The target is methionine--tRNA ligase.

Target sequence: MSNAIDFDDFLKVDVRTGVITRAEPYPEARKPAIKLWVDFGGDLGVKKSSAQITTHYTPEALIGTQVMAVVNFPPRQIGKFMSEVLVLGFPDADGEVVLARPDMTVPIGGRLH

Starting antibody Fv, numbered sequentially along each chain: VH: QVQLQQSRAELARPGASVKMSCKASGYTFTIYLMQWVKQRPGQALEWIGYIVPNAGGTKNNQKFKDKATLTADKSSSTAYMQLSSLTSDDSAVYYCARQVKGFDYWGQGTTLTVSS VL: DIVLTQSPAILSVTPGDSVSLSCRASQSIDDDLHWYQQRSHESPRLLITYTSKLASGIPSRFSGNGSGTDFTLNINSVETEDFGMYFCQQDYNGRYTFGGGTKLEIK

The two are predicted to dock like this:
Amino acid sequence: MSNAIDFDDFLKVDVRTGVITRAEPYPEARKPAIKLWVDFGGDLGVKKSSAQITTHYTPEALIGTQVMAVVNFPPRQIGKFMSEVLVLGFPDADGEVVLARPDMTVPIGGRLH
Amino acid sequence: QVQLQQSRAELARPGASVKMSCKASGYTFTIYLMQWVKQRPGQALEWIGYIVPNAGGTKNNQKFKDKATLTADKSSSTAYMQLSSLTSDDSAVYYCARQVKGFDYWGQGTTLTVSS
Amino acid sequence: DIVLTQSPAILSVTPGDSVSLSCRASQSIDDDLHWYQQRSHESPRLLITYTSKLASGIPSRFSGNGSGTDFTLNINSVETEDFGMYFCQQDYNGRYTFGGGTKLEIK
Repeated sequence: MSNAIDFDDFLKVDVRTGVITRAEPYPEARKPAIKLWVDFGGDLGVKKSSAQITTHYTPEALIGTQVMAVVNFPPRQIGKFMSEVLVLGFPDADGEVVLARPDMTVPIGGRLH
Repeated sequence: QVQLQQSRAELARPGASVKMSCKASGYTFTIYLMQWVKQRPGQALEWIGYIVPNAGGTKNNQKFKDKATLTADKSSSTAYMQLSSLTSDDSAVYYCARQVKGFDYWGQGTTLTVSS
Repeated sequence: DIVLTQSPAILSVTPGDSVSLSCRASQSIDDDLHWYQQRSHESPRLLITYTSKLASGIPSRFSGNGSGTDFTLNINSVETEDFGMYFCQQDYNGRYTFGGGTKLEIK
């Protein structure tokens, strides 16, 4: 059971919706991963991420997928690829990642509230 | 095979609006991006915006934010672009194009002529 | 916006010649550069994605290279169907821009 937090603590995590506009295999990662370029629109623009999602997803099929990501982590170098955002998901029954998405149409770059 | 069939040429008067269509076939309409591009005679291509057909989200070039409205109808696999408050500068060929890696399939273009 | 400057504006060649077309970006765009061909009265046709990856159905006489700000489209042994306009395009920052084009014409 997690400790309680304030609403202000929740607001510190900046989660936005974005659209995957480019995706490529990342076989150099220790575990198979996909490199993602996510368009958040506005001043954020396009941000990169690396996610271990190869079980349920293929790079080309991800183009046009709306996702949710934390956008306010410091960038992280993963090999030669700079990961700038954390694309969100949940483990399924086998522990494999399923992407979190908005249930309905939302504006690109909308902040989770 | 992938095809993007665009609607017929349009004639319009200044101040009017037009709505053009781009019907997709040969692939699952809802999984990629649909792009819109303007080309005036003898000029370079100019990006208008894109729509995410599955979710309906759009992104417009700022120059076209108040000019172009992008929509899609999943049931007919058709993307639409409405141009409003037309001027002679809007006279051009308008293309739809699919994006996967680059703009890999293009419609044949819809010519819009705006004249008094 | 990221400005793409293509040179030369016009390139006159004889079939069989090999040519290189330049596209220069106003800032680094990594490898996010695509090339299109547009023949007279036709829609654009994708030739090269991500600087150097040949699009489906494109003859191997086309190739691309470069990185950062300087990009090149190469046509080895130009054929008569290759005459027309060539455009570069970037999608680095989600704000798509095109170059002004190079016209490849018969000498």

All structures and binding effects described here were computed, and none was measured.

## Mutant 1: VL Y50Q+K53L

In CDR-L2, VL Y50 lay against target R22, while VL K53 had no lasting contact. Against the current lead, then the starting design, the mutant was predicted to bind far more weakly. It could not be placed reliably on the target. Losing the ring beside the arginine was a plausible cause, though the mutations were not separated.

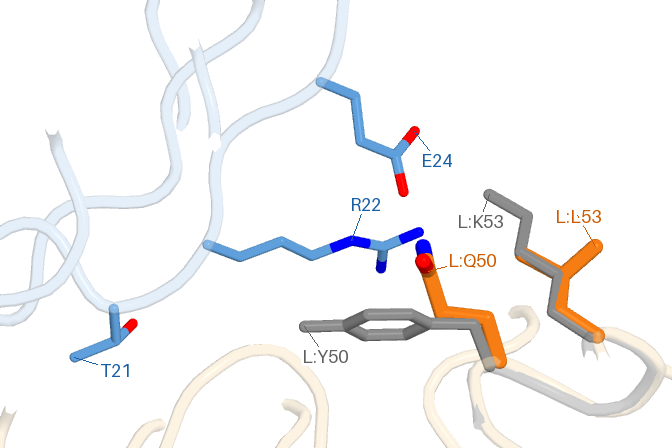
VL Y50Q+K53L overlaid on the earlier pose near target T21, R22 and E24, with old side chains gray, new ones orange and target residues blue. Only one of the repeated predictions is pictured each time, with dashes for its possible hydrogen bonds; the discussion ignores those that don't recur across predictions.

## Mutant 2: VH I31K+A55S+G57A

VH I31 grazed target A61, I63 and G64. In CDR-H2, A55 made a backbone hydrogen bond to target T105, and G57 brushed target T105, V106 and I108. The mutant looked like a better binder in the predictions and became the current lead.

VH S55 kept the backbone bond and added a hydrogen bond to target Q66, A57 packed against target I108, and K31 found no stable partner. Elsewhere, VH Y32 gained a hydrogen bond to target E60, while VL D31 neared the like-charged target E24. The added hydroxyl and methyl may have filled small gaps, but neither was tested alone.

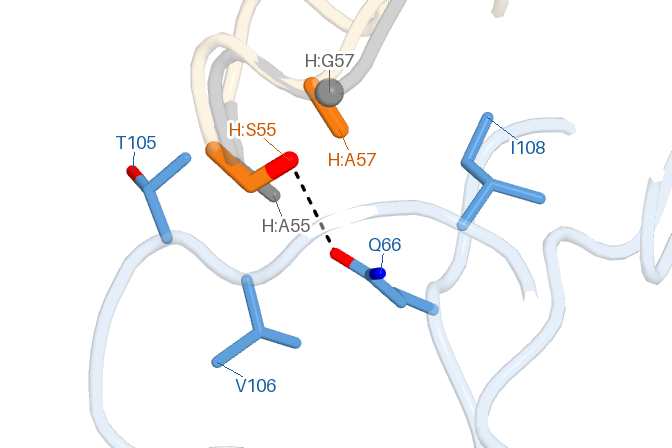
VH A55S+G57A beside target Q66, T105, V106 and I108.

## Mutant 3: VH N54D

VH N54, in CDR-H2, had no consistent partner. This mutant's computed binding was stronger than the current lead's, and it was carried forward. VH D54 formed a salt bridge with target R101. Because aspartate is nearly the same shape as asparagine, the new charge probably explained the gain.

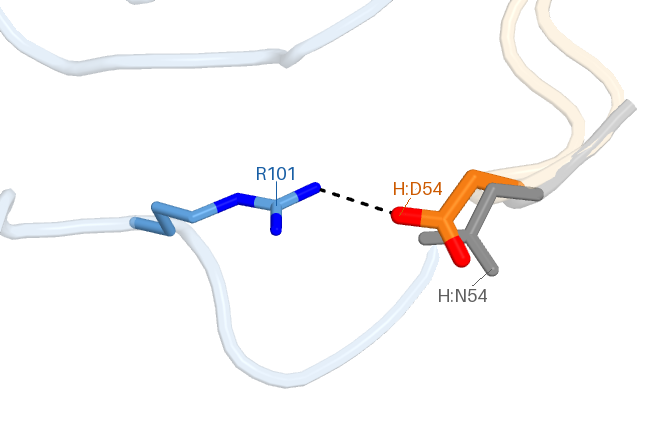
VH N54D beside target R101.

## Mutant 4: VH Y32D+V100I with VL Y96F

VH Y32 rested on target E60 and I63, sharing a backbone hydrogen bond with the latter. VH V100 also met target E60, and VL Y96 grazed target T21. Set against the current lead, the mutant was expected to bind much more weakly.

VH I100 kept its contact, VL F96 had none that lasted, and VH D32 only skimmed target E60, I63 and G64. A carboxylate near target E60 may have been repelled, though the other mutations could have contributed.

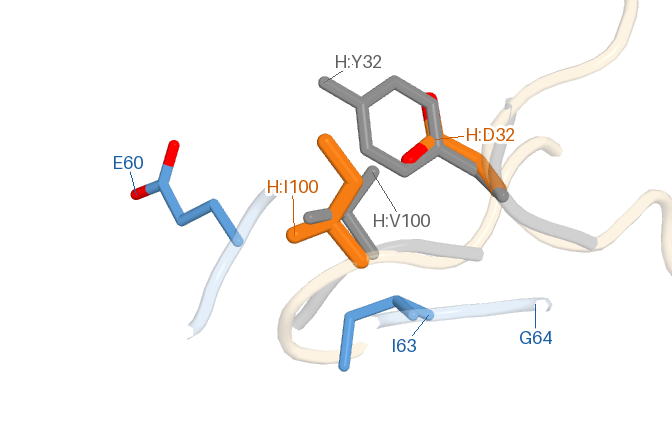
VH Y32D+V100I beside target E60, I63 and G64.

## Mutant 5: VH V52P with VL Y50I+N93Y

VH V52 packed against target V19, VL Y50 covered target R22, and VL N93 lightly touched target G45 and V46. In the model, this looked like a far worse binder than the current lead. No dependable pose emerged. Proline could have distorted CDR-H2, but the VL tyrosine had also been removed.

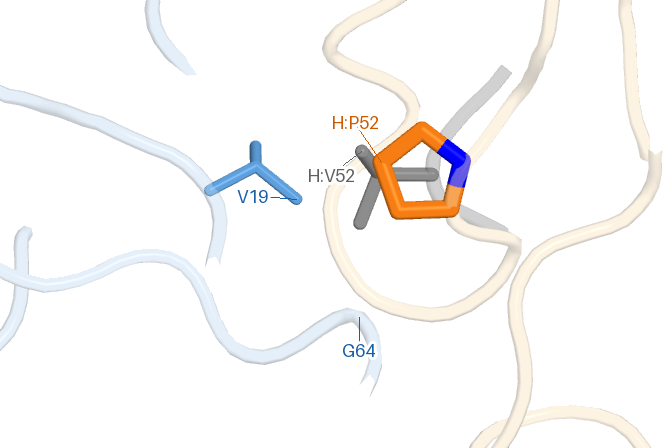
VH V52P beside target V19 and G64.

## Mutant 6: VL Y50I

Here the tyrosine against target R22 was replaced alone. Predicted binding fell far below that of the current lead, and the pose was uncertain. This mutation could therefore have accounted for the previous result by itself. Isoleucine is hydrophobic but offers no flat aromatic face to an arginine.

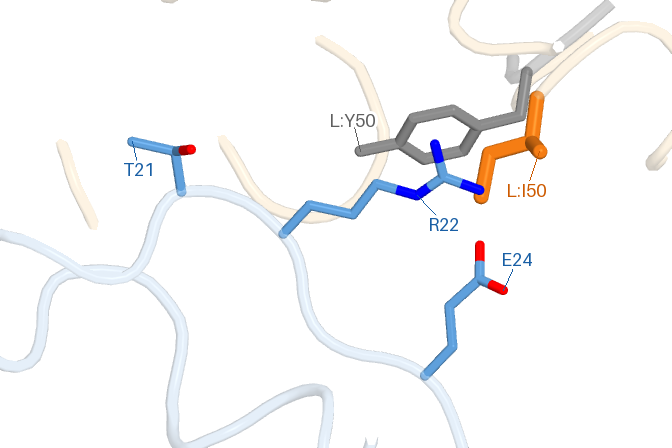
VL Y50I beside target T21, R22 and E24.

## Mutant 7: VH Y50F with VL Y50S

VH Y50 hydrogen-bonded to target D39 and leaned on target I108, while VL Y50 met target R22. Compared with the current lead, the mutant was modelled as binding far more weakly. Its placement was unresolved. Phenylalanine lacks the hydroxyl that served target D39, but the loss of the VL ring obscured what that cost.

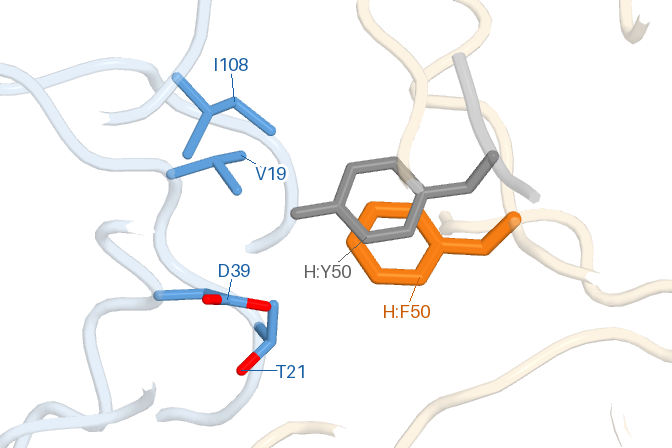
VH Y50F beside target V19, T21, D39 and I108.

## Mutant 8: VH Y50S+S55Y with VL G94N

VH Y50 contacted target D39 and I108, VH S55 bonded to target Q66 and T105, and VL G94 brushed target D39 and V46. The predictions made this look like a much poorer binder than the current lead, with no trustworthy pose. Shrinking VH position 50 may have left a gap, and enlarging position 55 may have crowded the interface.

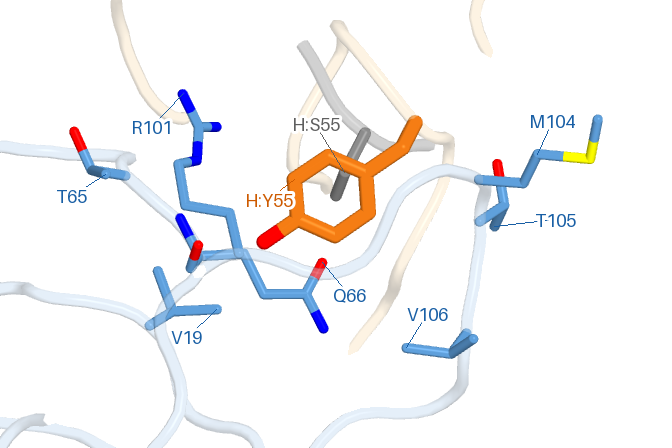
VH S55Y overlaid on the earlier pose near target V19, Q66, R101 and T105.

## Mutant 9: VH K31D with VL Y50F

VH K31 now just reached target I63, and VL Y50 still lay on target R22. Computed binding was far weaker than the current lead's. The complex had no well-defined arrangement. Since the ring was retained, either the tyrosine hydroxyl mattered or the new acid was unwelcome in the region of target E60.

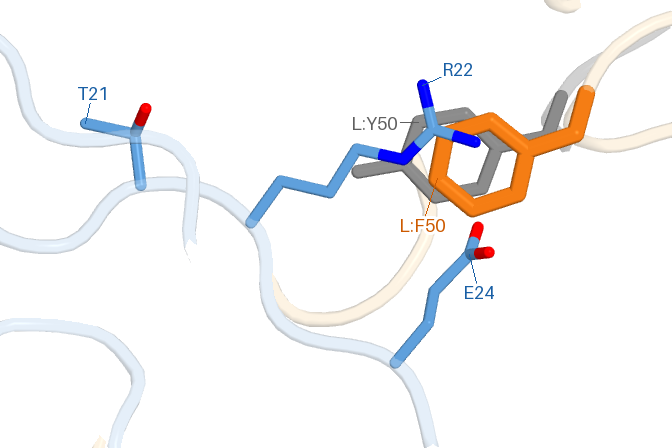
VL Y50F beside target T21, R22 and E24.

## Mutant 10: VL Y50T

This mutation put a small hydroxyl-bearing residue in place of the ring on target R22. Relative to the current lead, the mutant was predicted to bind much more weakly. It could not be positioned with confidence, suggesting that a hydroxyl without tyrosine's reach and surface was insufficient.

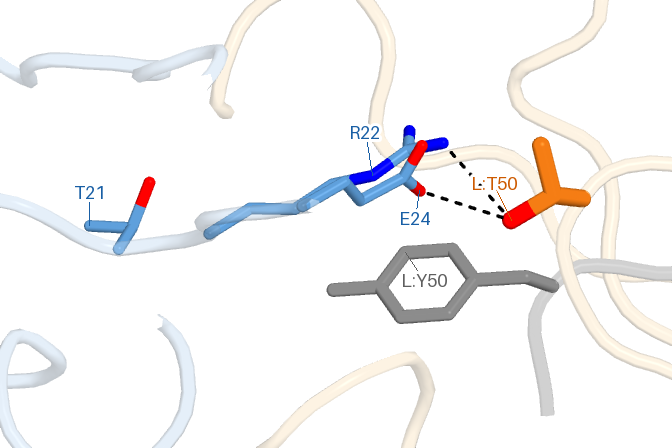
VL Y50T beside target T21, R22 and E24.

## Mutant 11: VH S55H with VL D32R+Y96K

VH S55 bonded to target Q66 and T105, VL D32 formed a salt bridge with target R22, and VL Y96 grazed target T21. By computation, the mutant looked like a far worse binder than the current lead. No reliable complex was found. Facing target R22 with another arginine probably turned attraction into repulsion, although histidine's bulk or the added lysine could also have hurt.

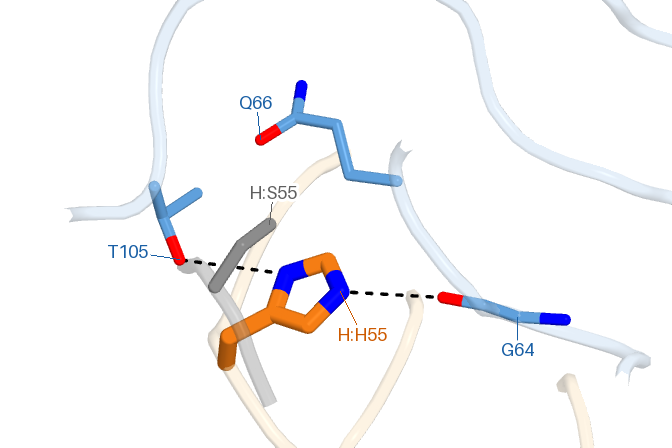
VH S55H beside target G64, Q66 and T105.

## Mutant 12: VH D54T with VL Y50K+G94A

VH D54 paired with target R101, VL Y50 rested on target R22, and VL G94 skimmed target D39 and V46. Expected binding was far below the current lead's, and the pose remained unsettled. Both target arginines had lost a partner, with a like charge offered to R22, so several causes were plausible.

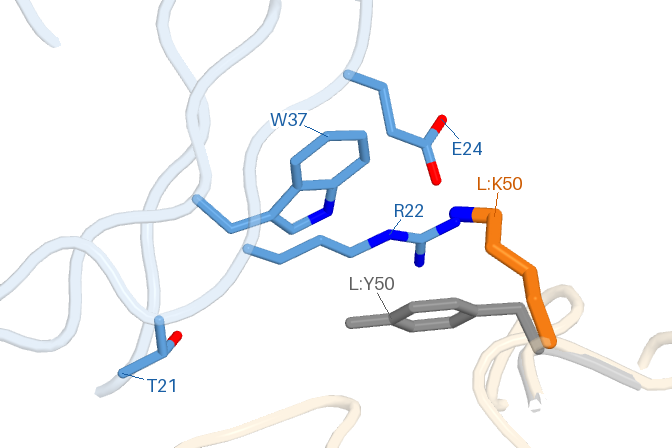
VL Y50K overlaid on the earlier pose near target T21, R22, E24 and W37.

## Mutant 13: VH Y32G+V52A

VH Y32, in CDR-H1, packed against target E60 and I63 and bonded to the latter's backbone. VH V52 touched target V19. Against the current lead, the mutant was predicted to bind more tightly, and it took over.

VH G32 preserved the backbone bond, and A52 met both target V19 and G64. VH K31 now packed against target A61, and VH K101 formed a salt bridge with target E60, while VL D30 lost its bridge to target K48. Smaller side chains may have let the loops settle closer, but neither mutation could be credited alone.

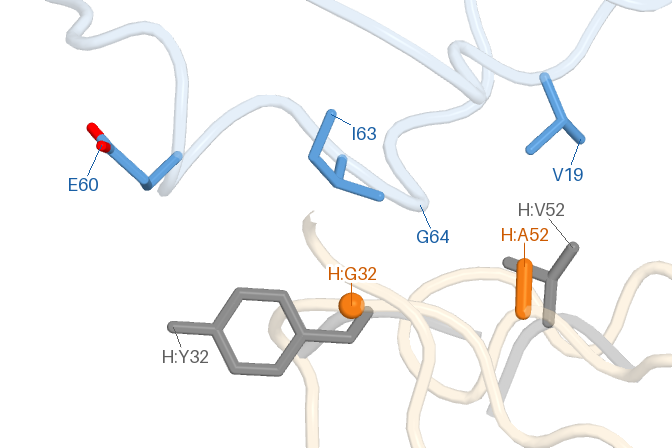
VH Y32G+V52A beside target V19, E60, I63 and G64.

## Mutant 14: VH Y50W+K59S

VH Y50 engaged target D39 and I108, and VH K59 formed a salt bridge with target D39. The mutant looked neither better nor worse in the predictions, so the current lead stayed.

VH W50 packed against target V19, D39 and I108, S59 only grazed the last two, and VH A57 lost its contact with target I108. The broader ring may have offset the lost polar bonds.

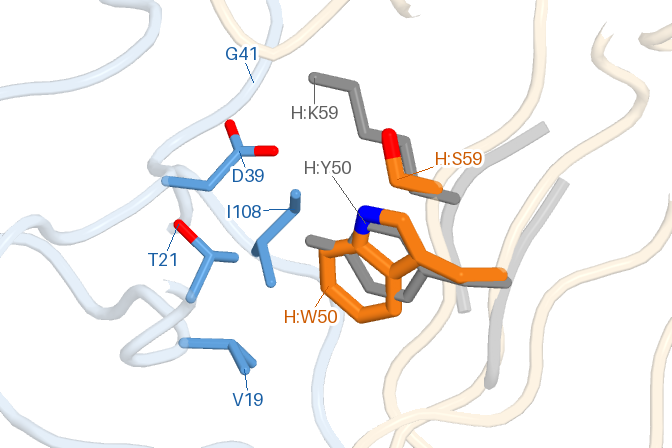
VH Y50W+K59S beside target V19, D39 and I108.

## Mutant 15: VH G32Y+D54N

These reversions replaced VH G32, backbone-bonded to target I63, and VH D54, paired with target R101. Modelled binding was far weaker than the current lead's.

VH Y32 scarcely reached target I63, while N54 hydrogen-bonded to target T65 and the I63 backbone and touched G64. VH S55 traded its bond to target Q66 for the G64 backbone, and VH K31 left target A61. The loops appeared to have shifted, with the new contacts probably failing to repay the lost salt bridge and backbone bond.

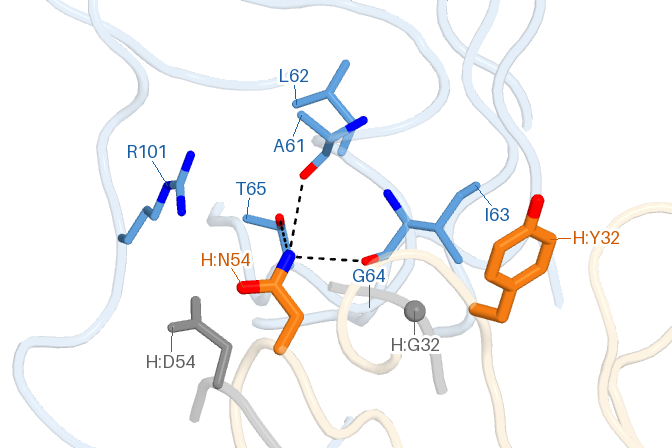
VH G32Y+D54N beside target I63, G64, T65 and R101.

## What the target wants

Mutant 13 was the best design, carrying VH I31K+Y32G+V52A+N54D+A55S+G57A. It had a confidently modelled interface and was predicted to bind far better than the start.

Final sequence: VH: QVQLQQSRAELARPGASVKMSCKASGYTFTKGLMQWVKQRPGQALEWIGYIAPDSGATKNNQKFKDKATLTADKSSSTAYMQLSSLTSDDSAVYYCARQVKGFDYWGQGTTLTVSS VL: DIVLTQSPAILSVTPGDSVSLSCRASQSIDDDLHWYQQRSHESPRLLITYTSKLASGIPSRFSGNGSGTDFTLNINSVETEDFGMYFCQQDYNGRYTFGGGTKLEIK

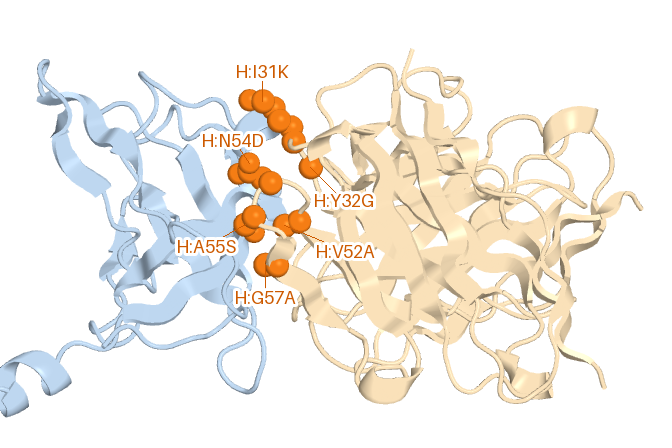
The final complex, with the target pale blue, the binder pale orange and side chains that differ from the start as orange spheres.

The predictions favored surrounding target R22 with tyrosine at VL 50 and acids at VL 31 and 32. They also favored aspartate at VH 54 for target R101. Lysines at VH 59, VH 101 and VL 53 paired with target D39, E60 and E24, respectively, though the first was expendable alongside VH Y50W.

VH 50 suited a large aromatic against target D39 and I108. Small residues were favored in combination: VH G32 with A52 near target V19, I63 and G64, and VH S55 with A57 near target Q66, T105 and I108. VH L33 and Q99 held target T21 but were never varied.

Above all, the predictions argued against replacing VL Y50, since every mutant that did so fared far worse. More tentatively, because these mutations came with others, they disfavored bulk at VH 55, acids at VH 31 or 32, and positive charge at VL 32.